A minibinder and its variants against a TatD DNase family protein

The starting design was a 70-residue helical minibinder that lay across a loop-rich surface of its target, a TatD DNase family protein from Sulfolobaceae. Its first helix made most of the contacts, and its third helix rested against a loop alongside.

The target sequence was: MLVDAHAHIDVKDFDKDRDQILKKCNIIVVNAGVDLESNLKSLELEKKYSNVIAAVGFHPEFVKDKINELDKCLELVEKARIISEVGLDYFWVKEDELRKKEIEILSRFLEIGEKEQKPLIIHVRGGFNDLVTILSSYKVKFVIHAFEGSIKNAKRVIELGGLISMPPILLRDKTRQEIIKNVDLEYILTETDSPFMAHEKMIRNEPCNVQLTIEKIAELKNIDIQEVEKKIENNFKKLLYL

The starting binder sequence was: SVASSSPRDQWYWKRLARYMYGSDDNEIEAKMERLVRGYARGDQSDATEEEKLEAAFMEKMLERAGDPYA

Here is the predicted structure of the unmutated complex.
Amino acid sequence: MLVDAHAHIDVKDFDKDRDQILKKCNIIVVNAGVDLESNLKSLELEKKYSNVIAAVGFHPEFVKDKINELDKCLELVEKARIISEVGLDYFWVKEDELRKKEIEILSRFLEIGEKEQKPLIIHVRGGFNDLVTILSSYKVKFVIHAFEGSIKNAKRVIELGGLISMPPILLRDKTRQEIIKNVDLEYILTETDSPFMAHEKMIRNEPCNVQLTIEKIAELKNIDIQEVEKKIENNFKKLLYL
Amino acid sequence: SVASSSPRDQWYWKRLARYMYGSDDNEIEAKMERLVRGYARGDQSDATEEEKLEAAFMEKMLERAGDPYA
């Protein structure tokens, strides 16, 4: 069974064909909310589709402009099996006071995840050292979604007991390809970040495109495609405490 | 305009543009505004064929997302 550990299929560009894209292949899809509205839509999609798992979070880019939604987003975590999308973004958020607030918000989600045994699927763009410091204080299962950066930083994630996930952009991203060659398959998930991060420019990404990512991982590691698919499915089940 | 969009729409735009133009904030916003708004208004006299295709794709994604430029 294919796994898309991180997607945004709640967005309006899937309204005409969401049913079709979810039935194209044998797949389970984690749909990540980013704000109050998308968290509620994610929960509705889980009720409508047996192969969708809702994730609830609060995207770090909203630390300034949507802070009034935070308490309601935190409240909705009780209804979800997965906490996403949460984390740190120092690329778009430059001010130290706002970055401190991102850390506080992430810590609140981590406290809930630890207490309720809910995994986190984490956004990080800049601030990786702060992320590692925060994570070291919690005993929680987590994934760094759409992992990018150095092999050293990928290994730091693994040393903390985390996983990394790879989107179809892997097919055209040599840096991510080198990470895959240097990280054991037991620490890898697949995702799409649909509708983004496709294997080619100017293509609307969709969940079943993780098939392409699995084929590329199998090529890079010289492992059978079906073995890679099964291992990633098992890695995902472990993330969910199954 | 993109600048007057909700924070949720801006979150969507930043991601959509990132994978076409790179990670530079000014480059992403400037290219996106020039190509998408100029194409929608029909002022693309200096655009390359690749830039025209990129603008057409961005407008198609915008239409699906309920963008005011659609």

On the binder's first helix, Arg8 formed salt bridges with target Asp10 and Asp35, Tyr12 hydrogen-bonded to target Asp13, and several side chains gathered around target Phe196. The third helix met target Pro195 and the stretch from Met202 to Arg204. All structures and outcomes here came from computer prediction, and none was confirmed by experiment. Each mutant carried one change to the binder and was compared with the reference, meaning the best design up to that point.

The first change was Trp11His. The tryptophan sat among target His8, Val34, His59, Phe62 and Phe196, with a hydrogen bond to His59. By the model, the mutant was far less likely to bind, and the starting design remained the reference. The mutant could not be placed reliably on the target, so its contacts are unknown. Perhaps a smaller, polar ring suited this partly greasy pocket poorly.

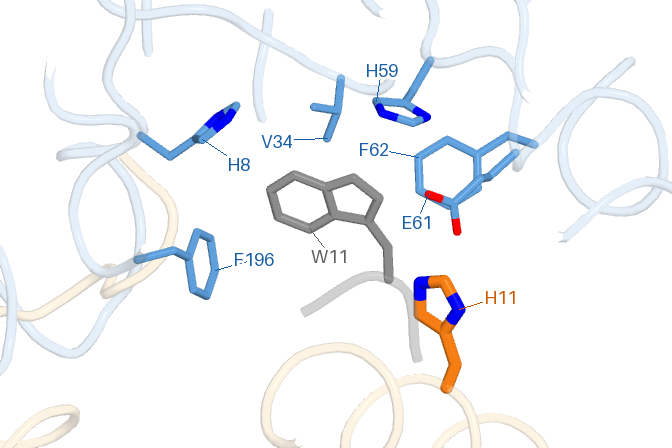
Trp11His is laid onto the earlier pose, with the old side chain gray, the new one orange, and target residues including Val34, His59 and Phe62 blue. Only one of the repeated predictions is pictured each time, with dashes for its possible hydrogen bonds; some don't hold up in repeat predictions, and the text doesn't count them.

Arg64Leu replaced a third-helix arginine that touched target Asp13 and lay near the positive charge of target Arg204. The predicted chance of binding was about the same, and the change was dropped. The leucine found no lasting partner, so any relief from repulsion may have been offset by the lost contact.

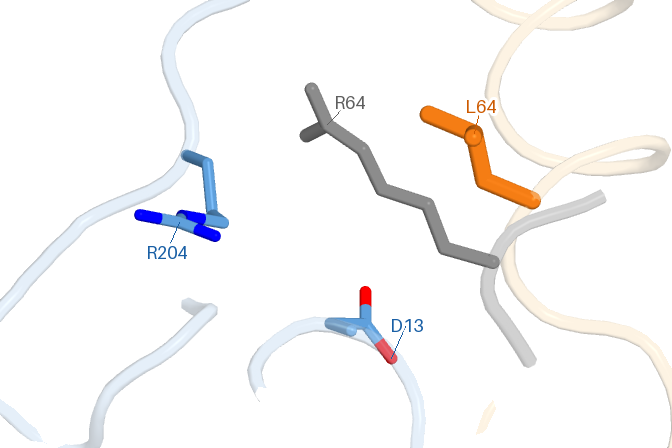
Arg64Leu is shown with target Asp13 and Arg204.

Tyr19His altered a first-helix residue that rested against target Phe196 and Met197. The model found this mutant more likely to bind, and it became the reference. The histidine kept those neighbors and hydrogen-bonded to the backbone of target Met197, Ala198 and Lys201, while its own backbone bonded to target Arg172. A compact ring able to donate and accept hydrogen bonds probably matched the exposed backbone of this loop.

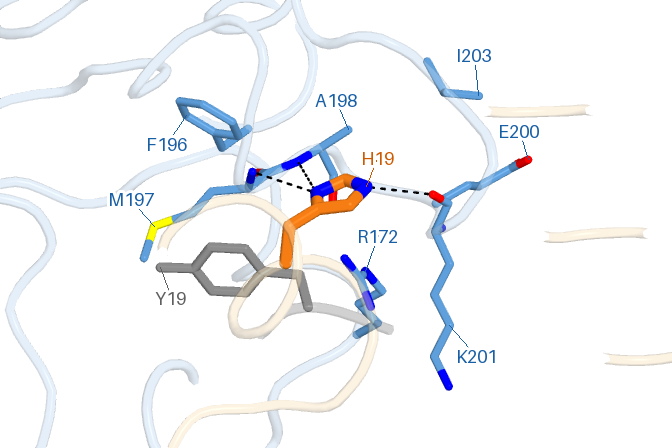
Tyr19His is shown with target Arg172, Phe196, Met197, Ala198 and Lys201.

With His19 in place, Arg18Asn shortened an arginine that paired with target Glu148 and touched Met197, but also lay close to target Arg125 and Arg176. The modelled likelihood of binding hardly moved, so Arg18 stayed. The asparagine only grazed Arg125, suggesting that attraction and repulsion had been given up together.

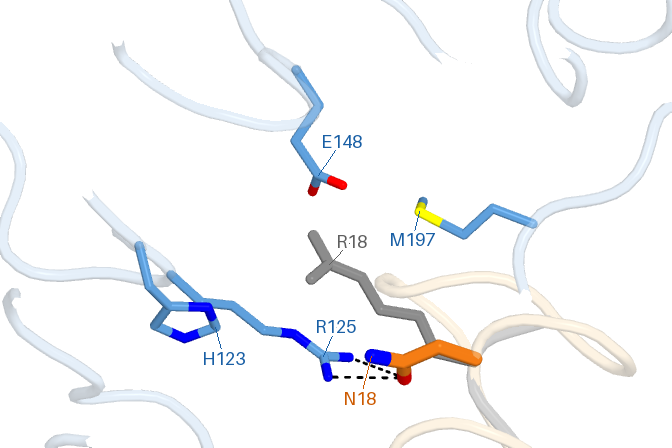
Arg18Asn is shown with target Arg125, Glu148 and Met197.

His19Leu put a nonpolar side chain where the histidine bonded to the target loop's backbone. This mutant was predicted to be far less likely to bind and was set aside. Leucine still touched target Phe196, Met197 and Ala198, but the hydrogen bonds were gone, which was the likely cost.

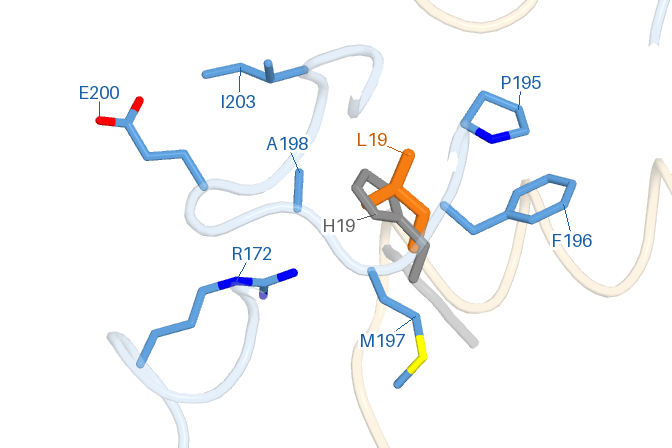
His19Leu is shown with target Arg172, Phe196, Met197 and Ala198.

His19Trp exchanged the same loop-bonding histidine for a larger ring. Binding was again far less likely in the model, and His19 was retained. The tryptophan spread along the target loop as far as Met202 and Ile203 without making those hydrogen bonds. Broader contact apparently could not replace a precise polar fit.

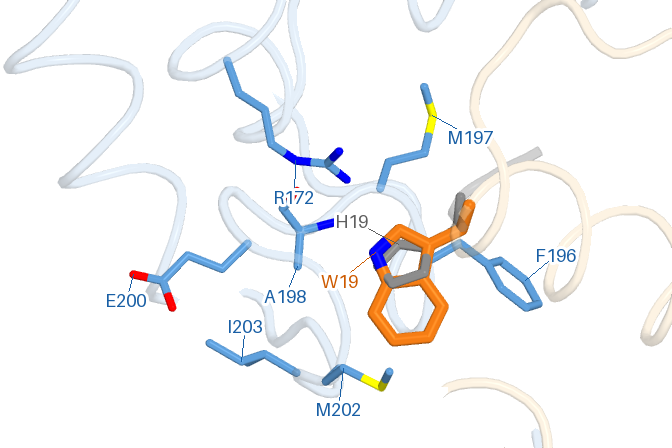
His19Trp is shown with target Phe196, Met197, Ala198, Met202 and Ile203.

On the second helix, Glu29Asp trimmed a glutamate that leaned on target Trp92. The mutant was about as likely to bind as the reference, by the model, and was not kept. Aspartate scarcely reached the ring, which suggested that the glutamate's contact had been worth little.

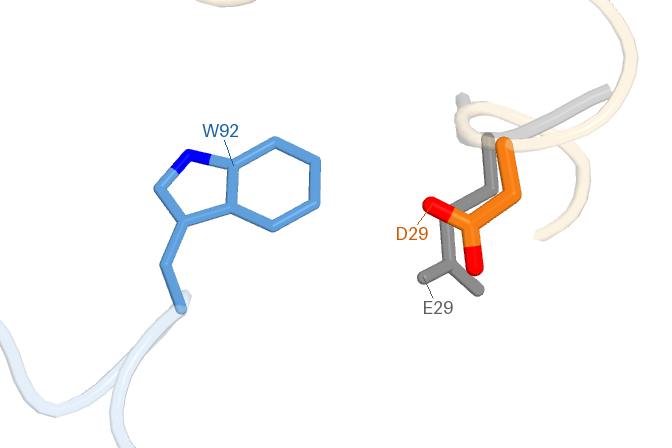
Glu29Asp is shown with target Trp92.

Lys14Arg changed a first-helix lysine that also lay against target Trp92. The model rated binding about equally likely, and the lysine stayed. Arginine held on to Trp92 and added a salt bridge to target Glu61, so the contacts alone did not explain the lack of benefit.

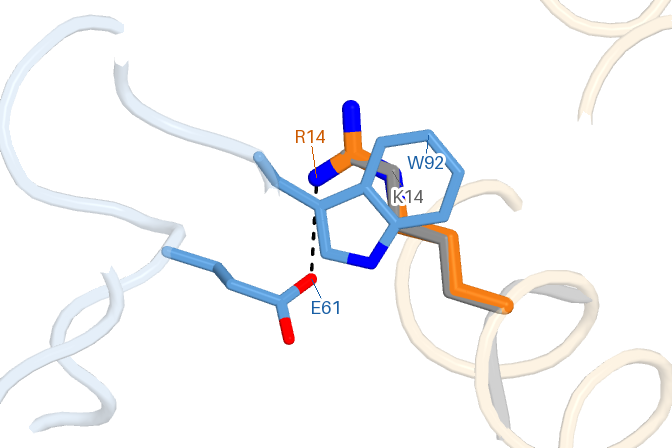
Lys14Arg is shown with target Glu61 and Trp92.

Leu16Phe enlarged a first-helix leucine in contact with target Phe196. The computed prospects of binding were essentially unchanged, as was the reference. The new ring only brushed Phe196, so the two aromatics seemingly found no useful way to stack.

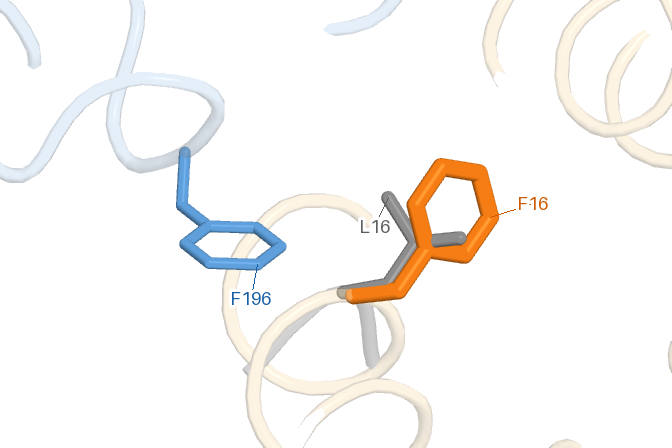
Leu16Phe is shown with target Phe196.

Glu54Arg reversed the charge of a third-helix residue that had no consistent target contact in the reference. The model judged the mutant less likely to bind, and it was discarded. The arginine had no steady partner either, leaving the cause uncertain. Repulsion from target Lys201 was one possibility, since Glu54 paired with that lysine in some other mutants.

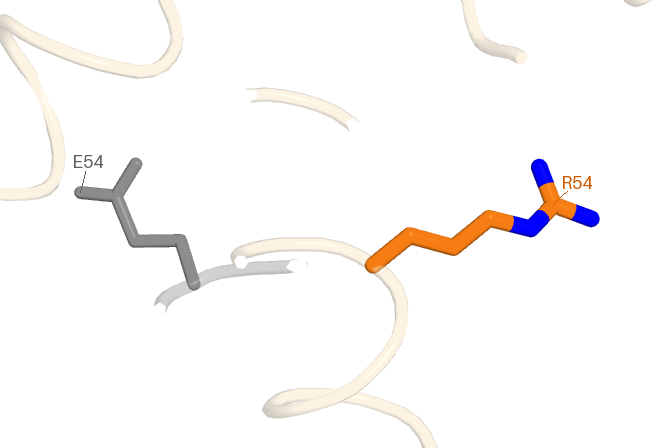
Glu54Arg is shown with the old binder laid onto the new pose and no target residue near enough to draw.

Phe57Ile replaced a third-helix ring that lay on target Met202 and Ile203. In the prediction, binding became far less likely, so the change was rejected. The isoleucine lost both neighbors and the binder shifted on the target. Its shorter, branched side chain probably could not span the gap.

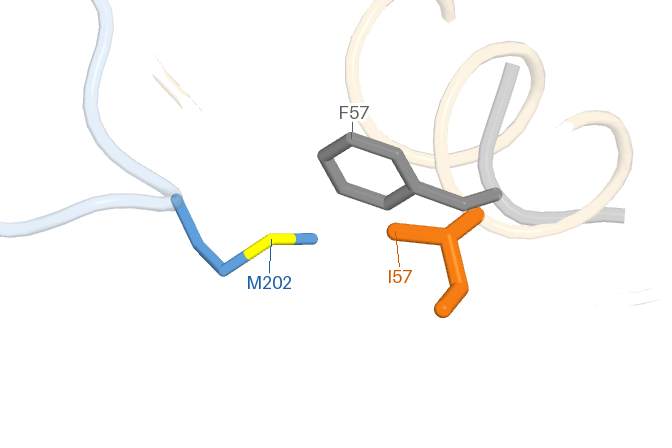
Phe57Ile is shown with target Met202, the old binder laid onto the new pose.

Phe57Val put a still smaller residue in place of that ring over Met202 and Ile203. This mutant too was far less likely to bind, by the model, and Phe57 remained. Once more the contact vanished and the pose moved, implying that the position needed reach as well as hydrophobicity.

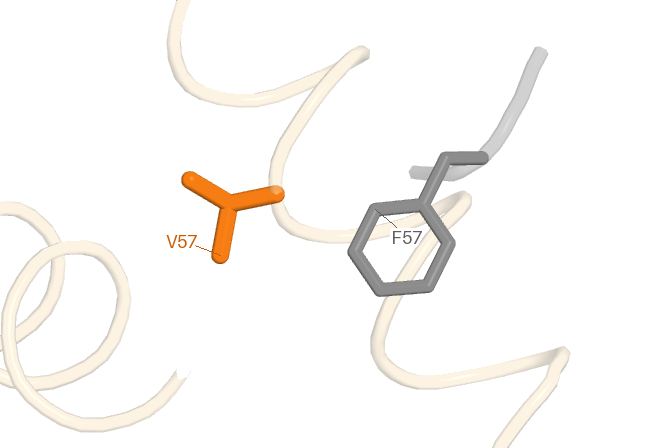
Phe57Val is shown with the old binder laid onto the new pose and no target residue within drawing range.

Glu29Leu removed the charge from the second-helix residue leaning on target Trp92. The mutant came out more likely to bind in the model and became the reference, now carrying His19 and Leu29. Leucine lay against the same tryptophan, while binder Lys14 gained a salt bridge to target Glu61. Since aspartate had made no difference, the likely advantage was a nonpolar surface facing the indole ring in place of an acid.

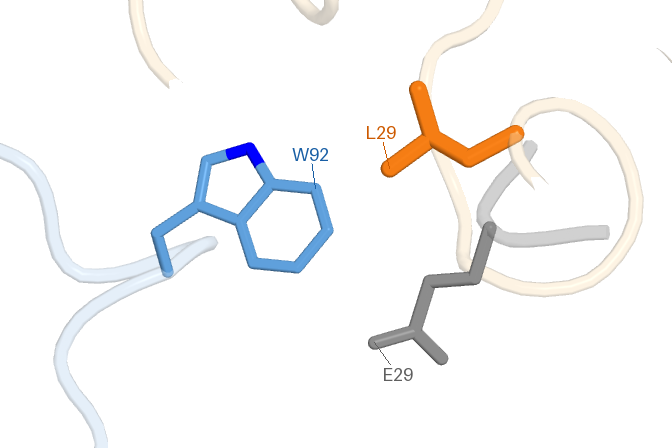
Glu29Leu is shown with target Trp92.

On that background, Trp11Leu changed the residue nestled among target His8, Val34, His59, Phe62 and Phe196. Predicted binding was about as likely as before, and the tryptophan was kept. Leucine still touched Val34, His59 and Phe62, and binder Arg15 picked up the contact with target His8. Nonpolar character may therefore have mattered more than size, although histidine had been tested in an earlier reference.

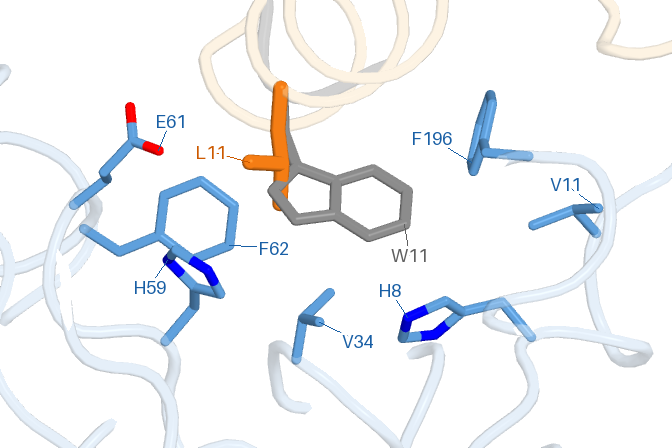
Trp11Leu is shown with target His8, Val34, His59, Phe62 and Phe196.

Asp67Val changed a loop residue near the binder's C-terminus that made no sustained contact with the target. By the model, this mutant was more likely to bind, and it became the reference. The valine made no sustained contact either, so the interface offered no explanation for the gain.

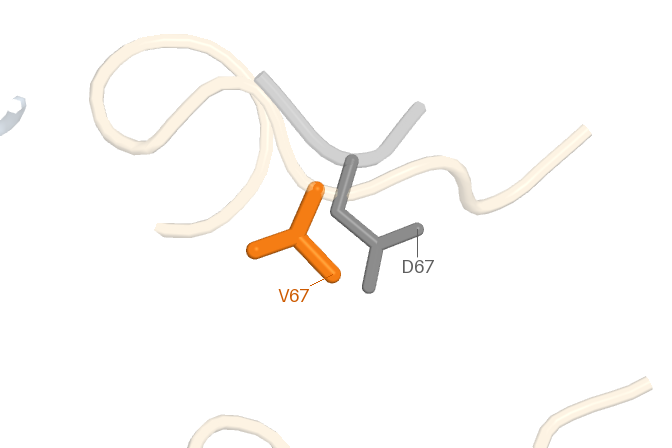
Asp67Val is shown with no target residue close enough to draw.

The best design overall combined Tyr19His, Glu29Leu and Asp67Val. It was predicted to be far more likely to bind than the start, and its interface was modelled with confidence.

Its sequence was: SVASSSPRDQWYWKRLARHMYGSDDNEILAKMERLVRGYARGDQSDATEEEKLEAAFMEKMLERAGVPYA

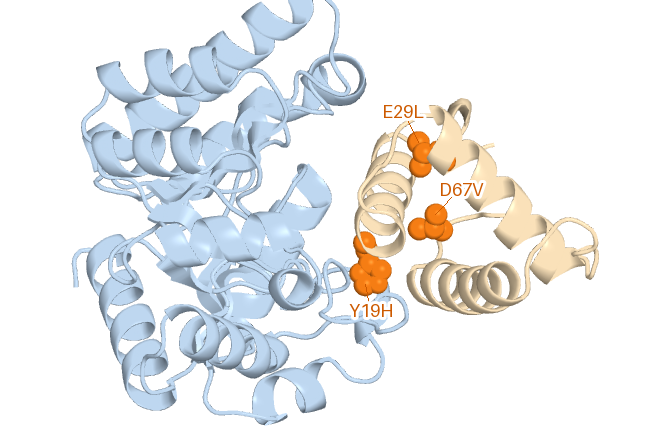
The whole final complex is shown with the target pale blue, the binder pale orange, and side chains that differ from the start as orange spheres.

Against this target, the predictions favored a binder that held the loop from Phe196 to Ile203 in two ways, with a histidine at binder position 19 bonding to its backbone and a phenylalanine at position 57 reaching Met202 and Ile203. They also favored a hydrophobic residue at position 11, either tryptophan or leucine, a leucine at 29 against target Trp92, and, for unclear reasons, a valine at 67. Binder Arg8, Tyr12 and Arg15 engaged acidic target residues in the best design, though they were never varied, while positions 14, 16, 18 and 64 each tolerated the one change tried. The choices to avoid, by the model, were histidine at 11, leucine or tryptophan at 19, short branched side chains at 57, and arginine at 54.